# Side-chain substitutions in a minibinder against RsbU

A helical surface that mixes hydrocarbon and polar groups poses a problem for a binder: it must cover the nonpolar side chains without stranding hydrogen-bonding groups away from water. Such a site was examined on the Sigma-B regulation protein RsbU, a phosphoserine phosphatase from Cohnella, using a 66-residue minibinder. All structures and binding outcomes reported here came from computation, and none was measured.

Target sequence (possibly a single domain): MSAPVTNDGYGGVSTVGRLLLMQDDLIQEADEAFCRLFGFTPHALTGIRFESILTRASQILYQLHFSPSLRLNGKVEEGRFTLKSGRAETVKIVVAAIAIQEGNEACYELLICQDR

Starting binder: GSSSSDIKVYVKIKDENGILTLFIYYSKKGEPPKLYKEIKVKISIEELKEILDENSEYIEKYEIIQ

Predicted structure:
């Protein structure tokens, strides 16, 4: 096997999860990697607010800076939060986000990984 | 990076019987603050101050109001 197997290949798993948020931060979509990484089923996430899966301190921080920055500037390169996982564990995460257009509606794409 | 730190956040905090209302104001550099949102949280004022102080690079200032 001479291809770049170590980059994308056999046995590899994504360490970055993706969420798609609608207006008011409702989760429209969570990809397979996000659900696997953080212990959710996709159905459990659709239609709830992203901040509801954060600890209370992180909910406050999200509302204070990350959310307004995303809405006003169209992107945030990095936010650090603590997630309440689907396994009832708290997990430190790093989030990047951009505003995108999905049809006629503005949406927010979040890329999320564990904070090491 | 300078781009993520160009935004200023101001917070006014009202304590009503152990429920804190946070009035969150947001401004771009060089513009007056504008009310963005208000949220209610049930945490101690001491815990809230700790959160705000630990994130002071984003929070321009906060004050407790009546």
């Amino acid at each position: 096997m001479s291809a770049p197997v170590t980059n994308d290949g056999y046995g590899g798993v994504s360490t970055v999860g993706r969420l798609l948020l609608m207006q008011d931060d409702l989760i429209q979509e969570a990809d397979e990697a996000f659900c696997r990484l953080f212990g959710f089923t996709p159905h459990a996430l659709t239609g709830i607010r992203f901040e509801s899966i954060l600890t209370r301190a992180s909910q406050i921080l999200y509302q204070l800076h990350f959310s307004p920055s995303l809405r006003l500037n169209g992107k945030v390169e990095e936010g650090r939060f603590t997630l309440k996982s689907g396994r009832a564990e708290t997990v430190k995460i790093v989030v990047a986000a951009i505003a995108i257009q999905e049809g006629n509606e503005a949406c927010y794409e979040l890329l999320i990984c564990q904070d090491r | 990076g300078s781009s993520s730190s160009d935004i200023k956040v101001y917070v006014k905090i009202k304590d009503e019987n152990g429920i804190l209302t946070l009035f969150i104001y947001y401004s771009k550099k060089g513009e007056p603050p504008k009310l963005y949102k208000e949220i209610k949280v049930k945490i101690s004022i001491e815990e809230l101050k700790e959160i705000l102080d630990e994130n002071s690079e984003y929070i321009e200032k906060y004050e407790i109001i009546q």

The site ran from target R56 to N73, with nonpolar I60, L61, L64, P68 and L72 among polar neighbors such as Q63 and H65. The starting binder met it with three strands, a helix and loops. Each design was compared with the parent sequence, meaning the best design up to that point.

## 1. S4→P

S4→P left predicted binding essentially unchanged. The binder's loop serine had only grazed target H65, and proline made no lasting contact, suggesting that little depended on this position. Serine was retained.

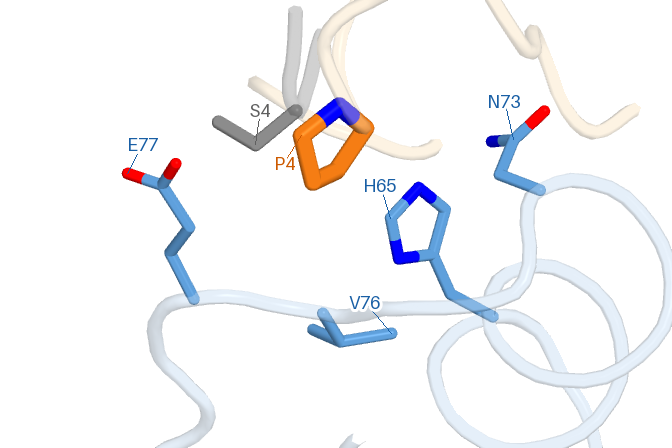
S4→P, with the old side chain in gray, the new one in orange and target H65, N73, V76 and E77 in blue. In every panel, a dashed line is a polar contact in that particular model; only those that persist from model to model count as bonds in the text.

## 2. L22→Y

L22→Y was computed to be unfavorable. Leucine, on the binder's second strand, had lightly touched target I60 and L64. With tyrosine, no reliable binding arrangement emerged, possibly because the larger ring did not fit. The substitution was dropped.

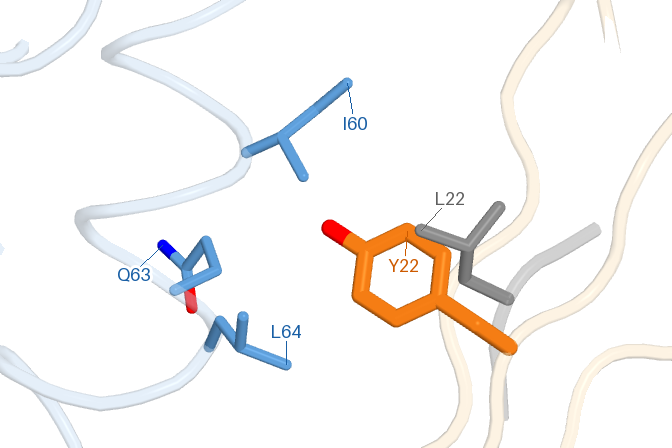
L22→Y with target I60, Q63 and L64.

## 3. Y36→V

Y36→V underperformed in silico and was not kept. Tyrosine on the binder's third strand had rested against target P68, a common pairing of aromatic and proline rings. The valine design could not be placed with confidence; the short side chain may have covered P68 poorly.

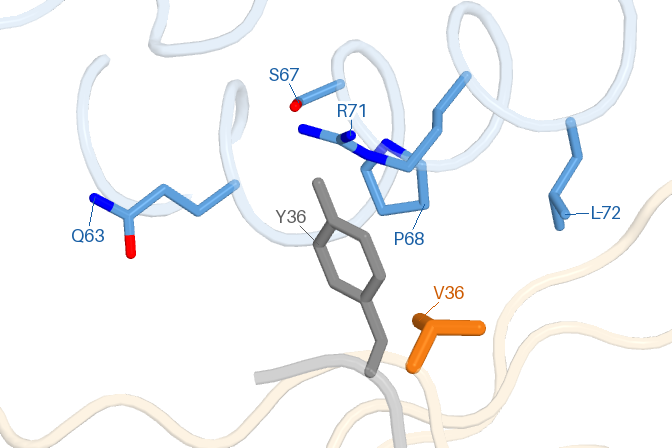
Y36→V with target Q63, S67, P68, R71 and L72.

## 4. I24→N

I24→N produced a large predicted gain and became the parent sequence. Isoleucine on the second strand had packed against target L64. Asparagine preserved that contact and added a hydrogen bond to the L64 backbone, while binder I7 reached target L72 and binder V11 reached L64. The amide probably helped by satisfying a main-chain polar group, which a hydrocarbon side chain cannot do.

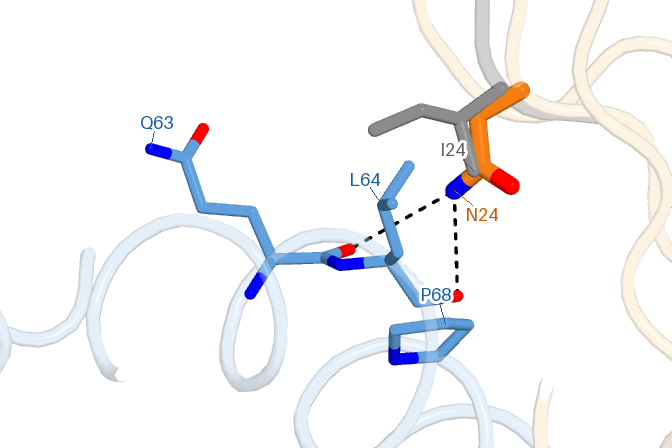
I24→N with target Q63, L64 and P68.

## 5. Y58→L

Y58→L was predicted to strengthen binding and was carried forward. Both side chains at this binder loop position lay against target H65. Elsewhere, binder I7 gained contact with target P68, binder Y36 met target R71, and binder E47 formed a salt bridge with target R56. Shedding the tyrosine hydroxyl may have let the binder settle more closely.

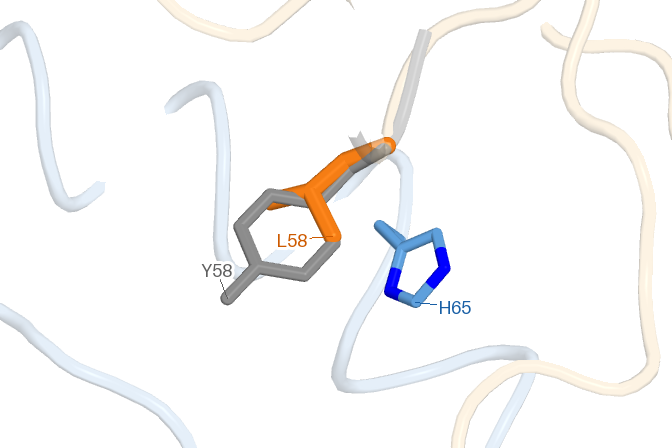
Y58→L with target H65.

## 6. S5→K and Y26→L

Together, S5→K and Y26→L scored above the parent sequence, and both were adopted. The binder's loop serine had lacked a stable contact, whereas K5 made a backbone hydrogen bond to target N73. On the second strand, Y26 had packed against target L72, and leucine met P68 instead. The I7 contact with target P68 and the Y36 contact with target R71 disappeared. Neither substitution was tested alone, so the gain could not be assigned to either.

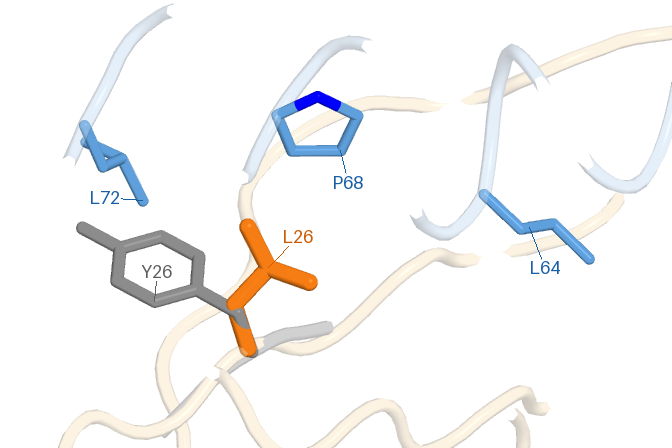
Y26→L with target L64, P68 and L72.

## 7. I59→W

I59→W resulted in a predicted loss and was discarded. Isoleucine in this binder loop had touched target L64. Tryptophan reached both L61 and L64, but binder V9 lost its hold on L64. The bulky indole may have gained its extra reach at a neighbor's expense.

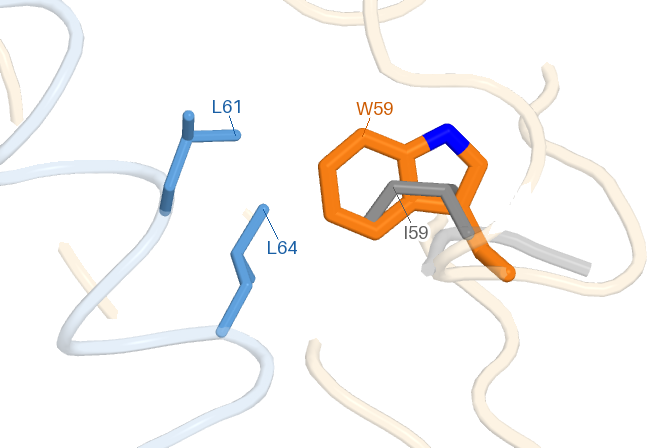
I59→W with target L61 and L64.

## 8. Y36→L

Y36→L scored below the parent sequence. Leucine still contacted target P68, and binder I7 gained a backbone hydrogen bond to target H65. However, I7 left target L72, binder V9 left target L64, and the salt bridge from binder E47 to target R56 broke. Taken with the valine result, this suggested that a broad ring suited the position better than an aliphatic group. Tyrosine stayed.

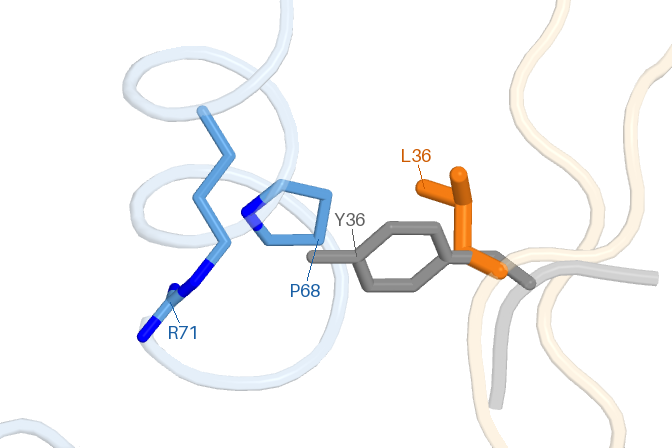
Y36→L with target P68 and R71.

## 9. L58→F

L58→F was computed to be neutral, so leucine remained. Phenylalanine kept the contact with target H65 and extended to L61. Binder S4 and I7 gained backbone hydrogen bonds to H65, while binder L22 and I59 lost target L64, changes that may have offset each other. Since a ring was tolerated, the earlier tyrosine's drawback may have been its hydroxyl.

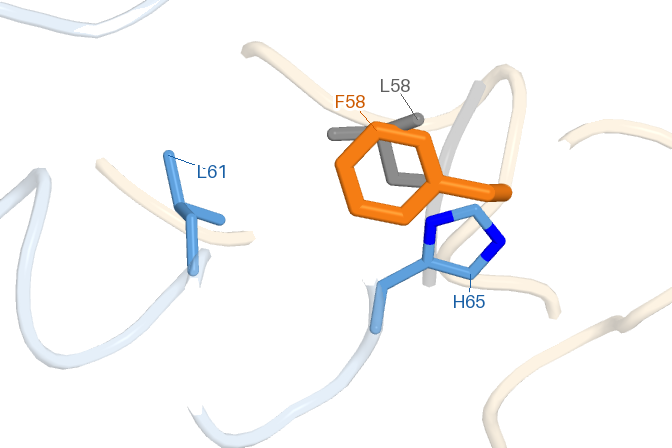
L58→F with target L61 and H65.

## 10. I51→P

I51→P was predicted to weaken binding sharply and was rejected. Isoleucine in the binder's helix had covered target A57 and L61, and the proline design had no dependable placement on the target. Proline lacks the backbone NH used in helical hydrogen bonding, so it may have distorted the helix as well as removing nonpolar surface.

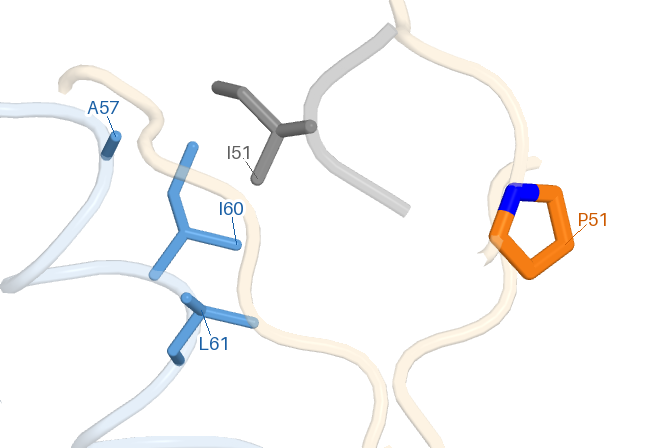
I51→P, with the variant laid onto the earlier design's pose, beside target A57, I60 and L61.

## 11. N24→F

N24→F underperformed the parent sequence in silico, and asparagine was kept. Phenylalanine packed against target Q63 and L64 but gave up the hydrogen bond to the L64 backbone. Binder L22 moved from target L64 to I60, binder I39 lost L64, and binder V9 lost target H65. Both hydrophobic residues tried here thus trailed asparagine, supporting a role for its hydrogen bond.

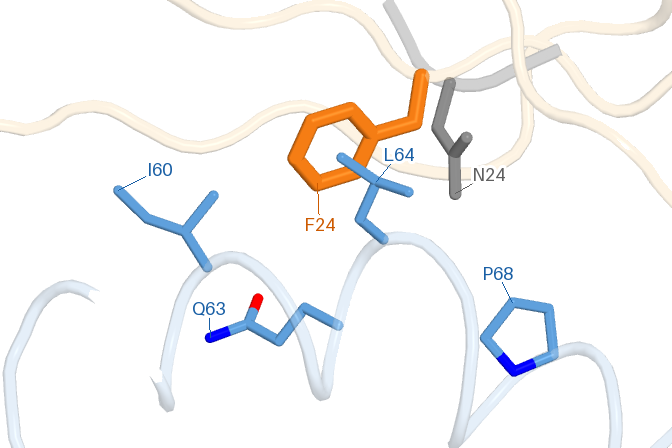
N24→F with target I60, Q63, L64 and P68.

## 12. V9→L and K42→R

The combination of V9→L and K42→R was computed to be unfavorable, and neither was retained. On the binder's first strand, leucine touched target L64 and H65 as valine had. Loop residue K42 had only brushed target R56, whereas arginine made a backbone hydrogen bond to it. Binder I7 lost target S69, and binder I59 lost target L64. Crowding by leucine was plausible, but the two effects could not be separated.

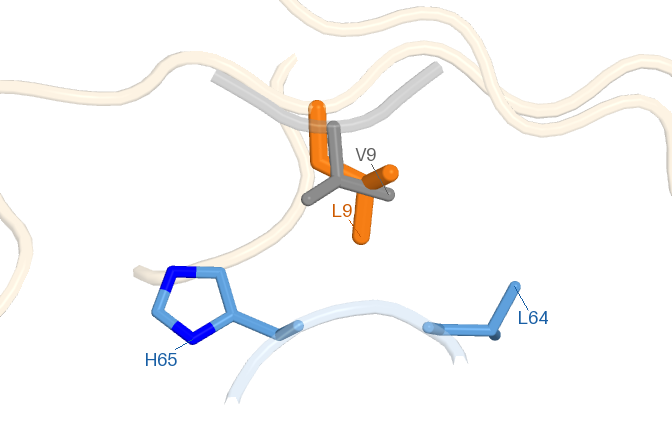
V9→L with target L64 and H65.

## 13. L22→W

L22→W caused a large predicted loss and was abandoned. Leucine had by then packed against target L64; tryptophan made no persistent contact, and the binder shifted. Binder I13 met target P68 and binder K14 formed a backbone hydrogen bond to target N73, while binder I7 lost target S69 and L72 and binder V9 lost target H65. As with tyrosine, a large ring appeared not to fit.

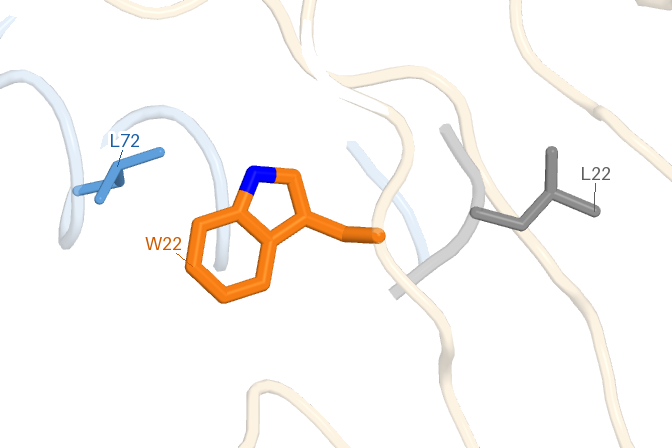
L22→W, with the old binder laid onto the new pose, beside target L72.

## 14. L26→F

L26→F scored below the parent sequence, which kept its leucine. The binder side chain exchanged target P68 for L72, the residue that tyrosine had contacted before design 6, and the salt bridge between binder E47 and target R56 was lost. Aromatic rings here seemed to favor L72, perhaps at the cost of covering P68.

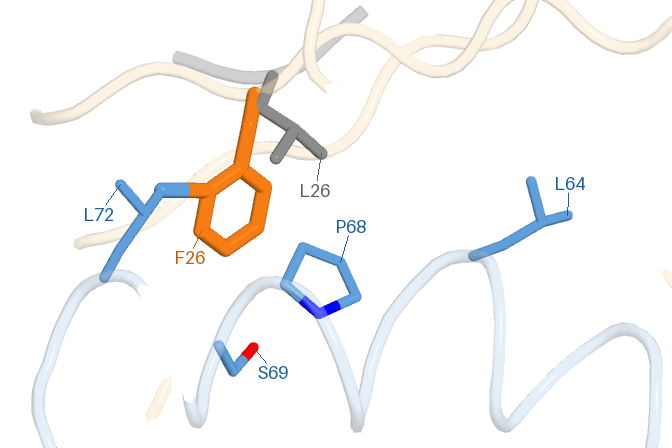
L26→F with target L64, P68, S69 and L72.

## 15. K5→N

K5→N made no appreciable difference in silico and was not adopted. Asparagine preserved the binder's backbone hydrogen bond to target N73, suggesting that lysine's positive charge was dispensable.

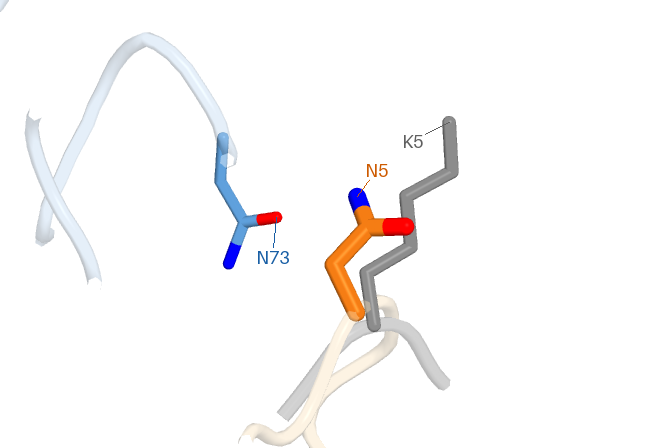
K5→N with target N73.

## 16. K5→Q

K5→Q scored about level with the parent sequence. The longer amide also maintained the backbone hydrogen bond to target N73, as expected for an interaction with little dependence on the side chain. Lysine remained in the binder.

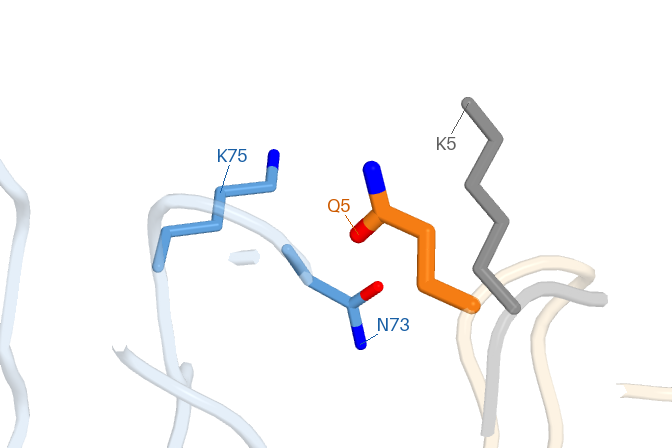
K5→Q with target N73 and K75.

## 17. L48→I

L48→I gave neither a predicted gain nor a loss, and leucine was retained. Both isomers packed from the binder's helix against target I60, so nonpolar bulk apparently mattered more than the position of the branch.

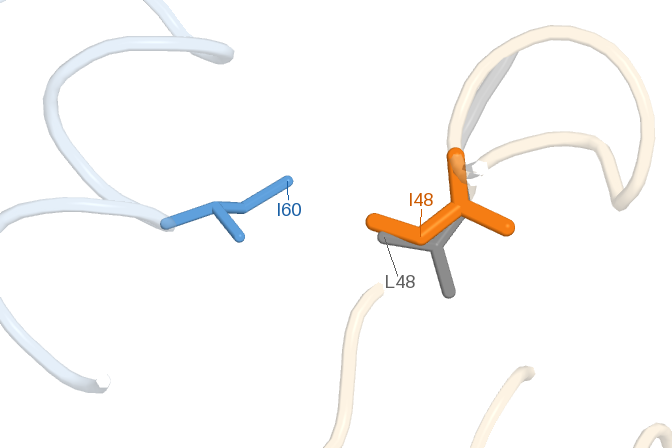
L48→I with target I60.

## Final design and preferences of the site

The best sequence was design 6, carrying S5→K, I24→N, Y26→L and Y58→L. It far outperformed the starting binder in silico, and its interface was predicted with confidence.

Final binder: GSSSKDIKVYVKIKDENGILTLFNYLSKKGEPPKLYKEIKVKISIEELKEILDENSELIEKYEIIQ

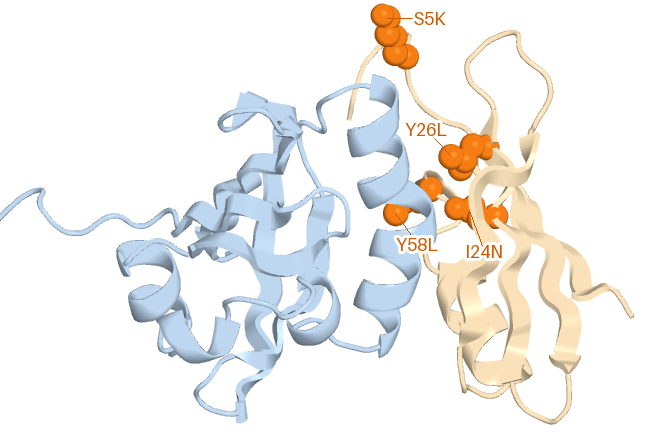
The final complex, with the target in pale blue, the binder in pale orange and side chains that differ from the start as orange spheres.

The predictions favored a mostly aliphatic surface around target L64, supplied by binder V9, V11, L22, I39 and I59, with a small polar amide at binder position 24 bonding to the L64 backbone. Target P68 was best served by binder L26 and the aromatic Y36. Target H65 accepted leucine or phenylalanine at binder position 58, and target I60 accepted leucine or isoleucine at binder position 48. Binder I51 covered target A57 and L61.

Toward the edges, binder I7 lay against target S69 and L72, and binder E47 paired with target R56, although neither position was varied. Lysine, asparagine and glutamine served equally at binder position 5, beside target N73.

The predictions disfavored large aromatic side chains at binder positions 22 and 59, phenylalanine at 26, hydrophobic replacements for N24, aliphatic replacements for Y36 and proline at helical position 51. New contacts were no guarantee of better predicted binding, particularly when existing packing around target L64 was lost.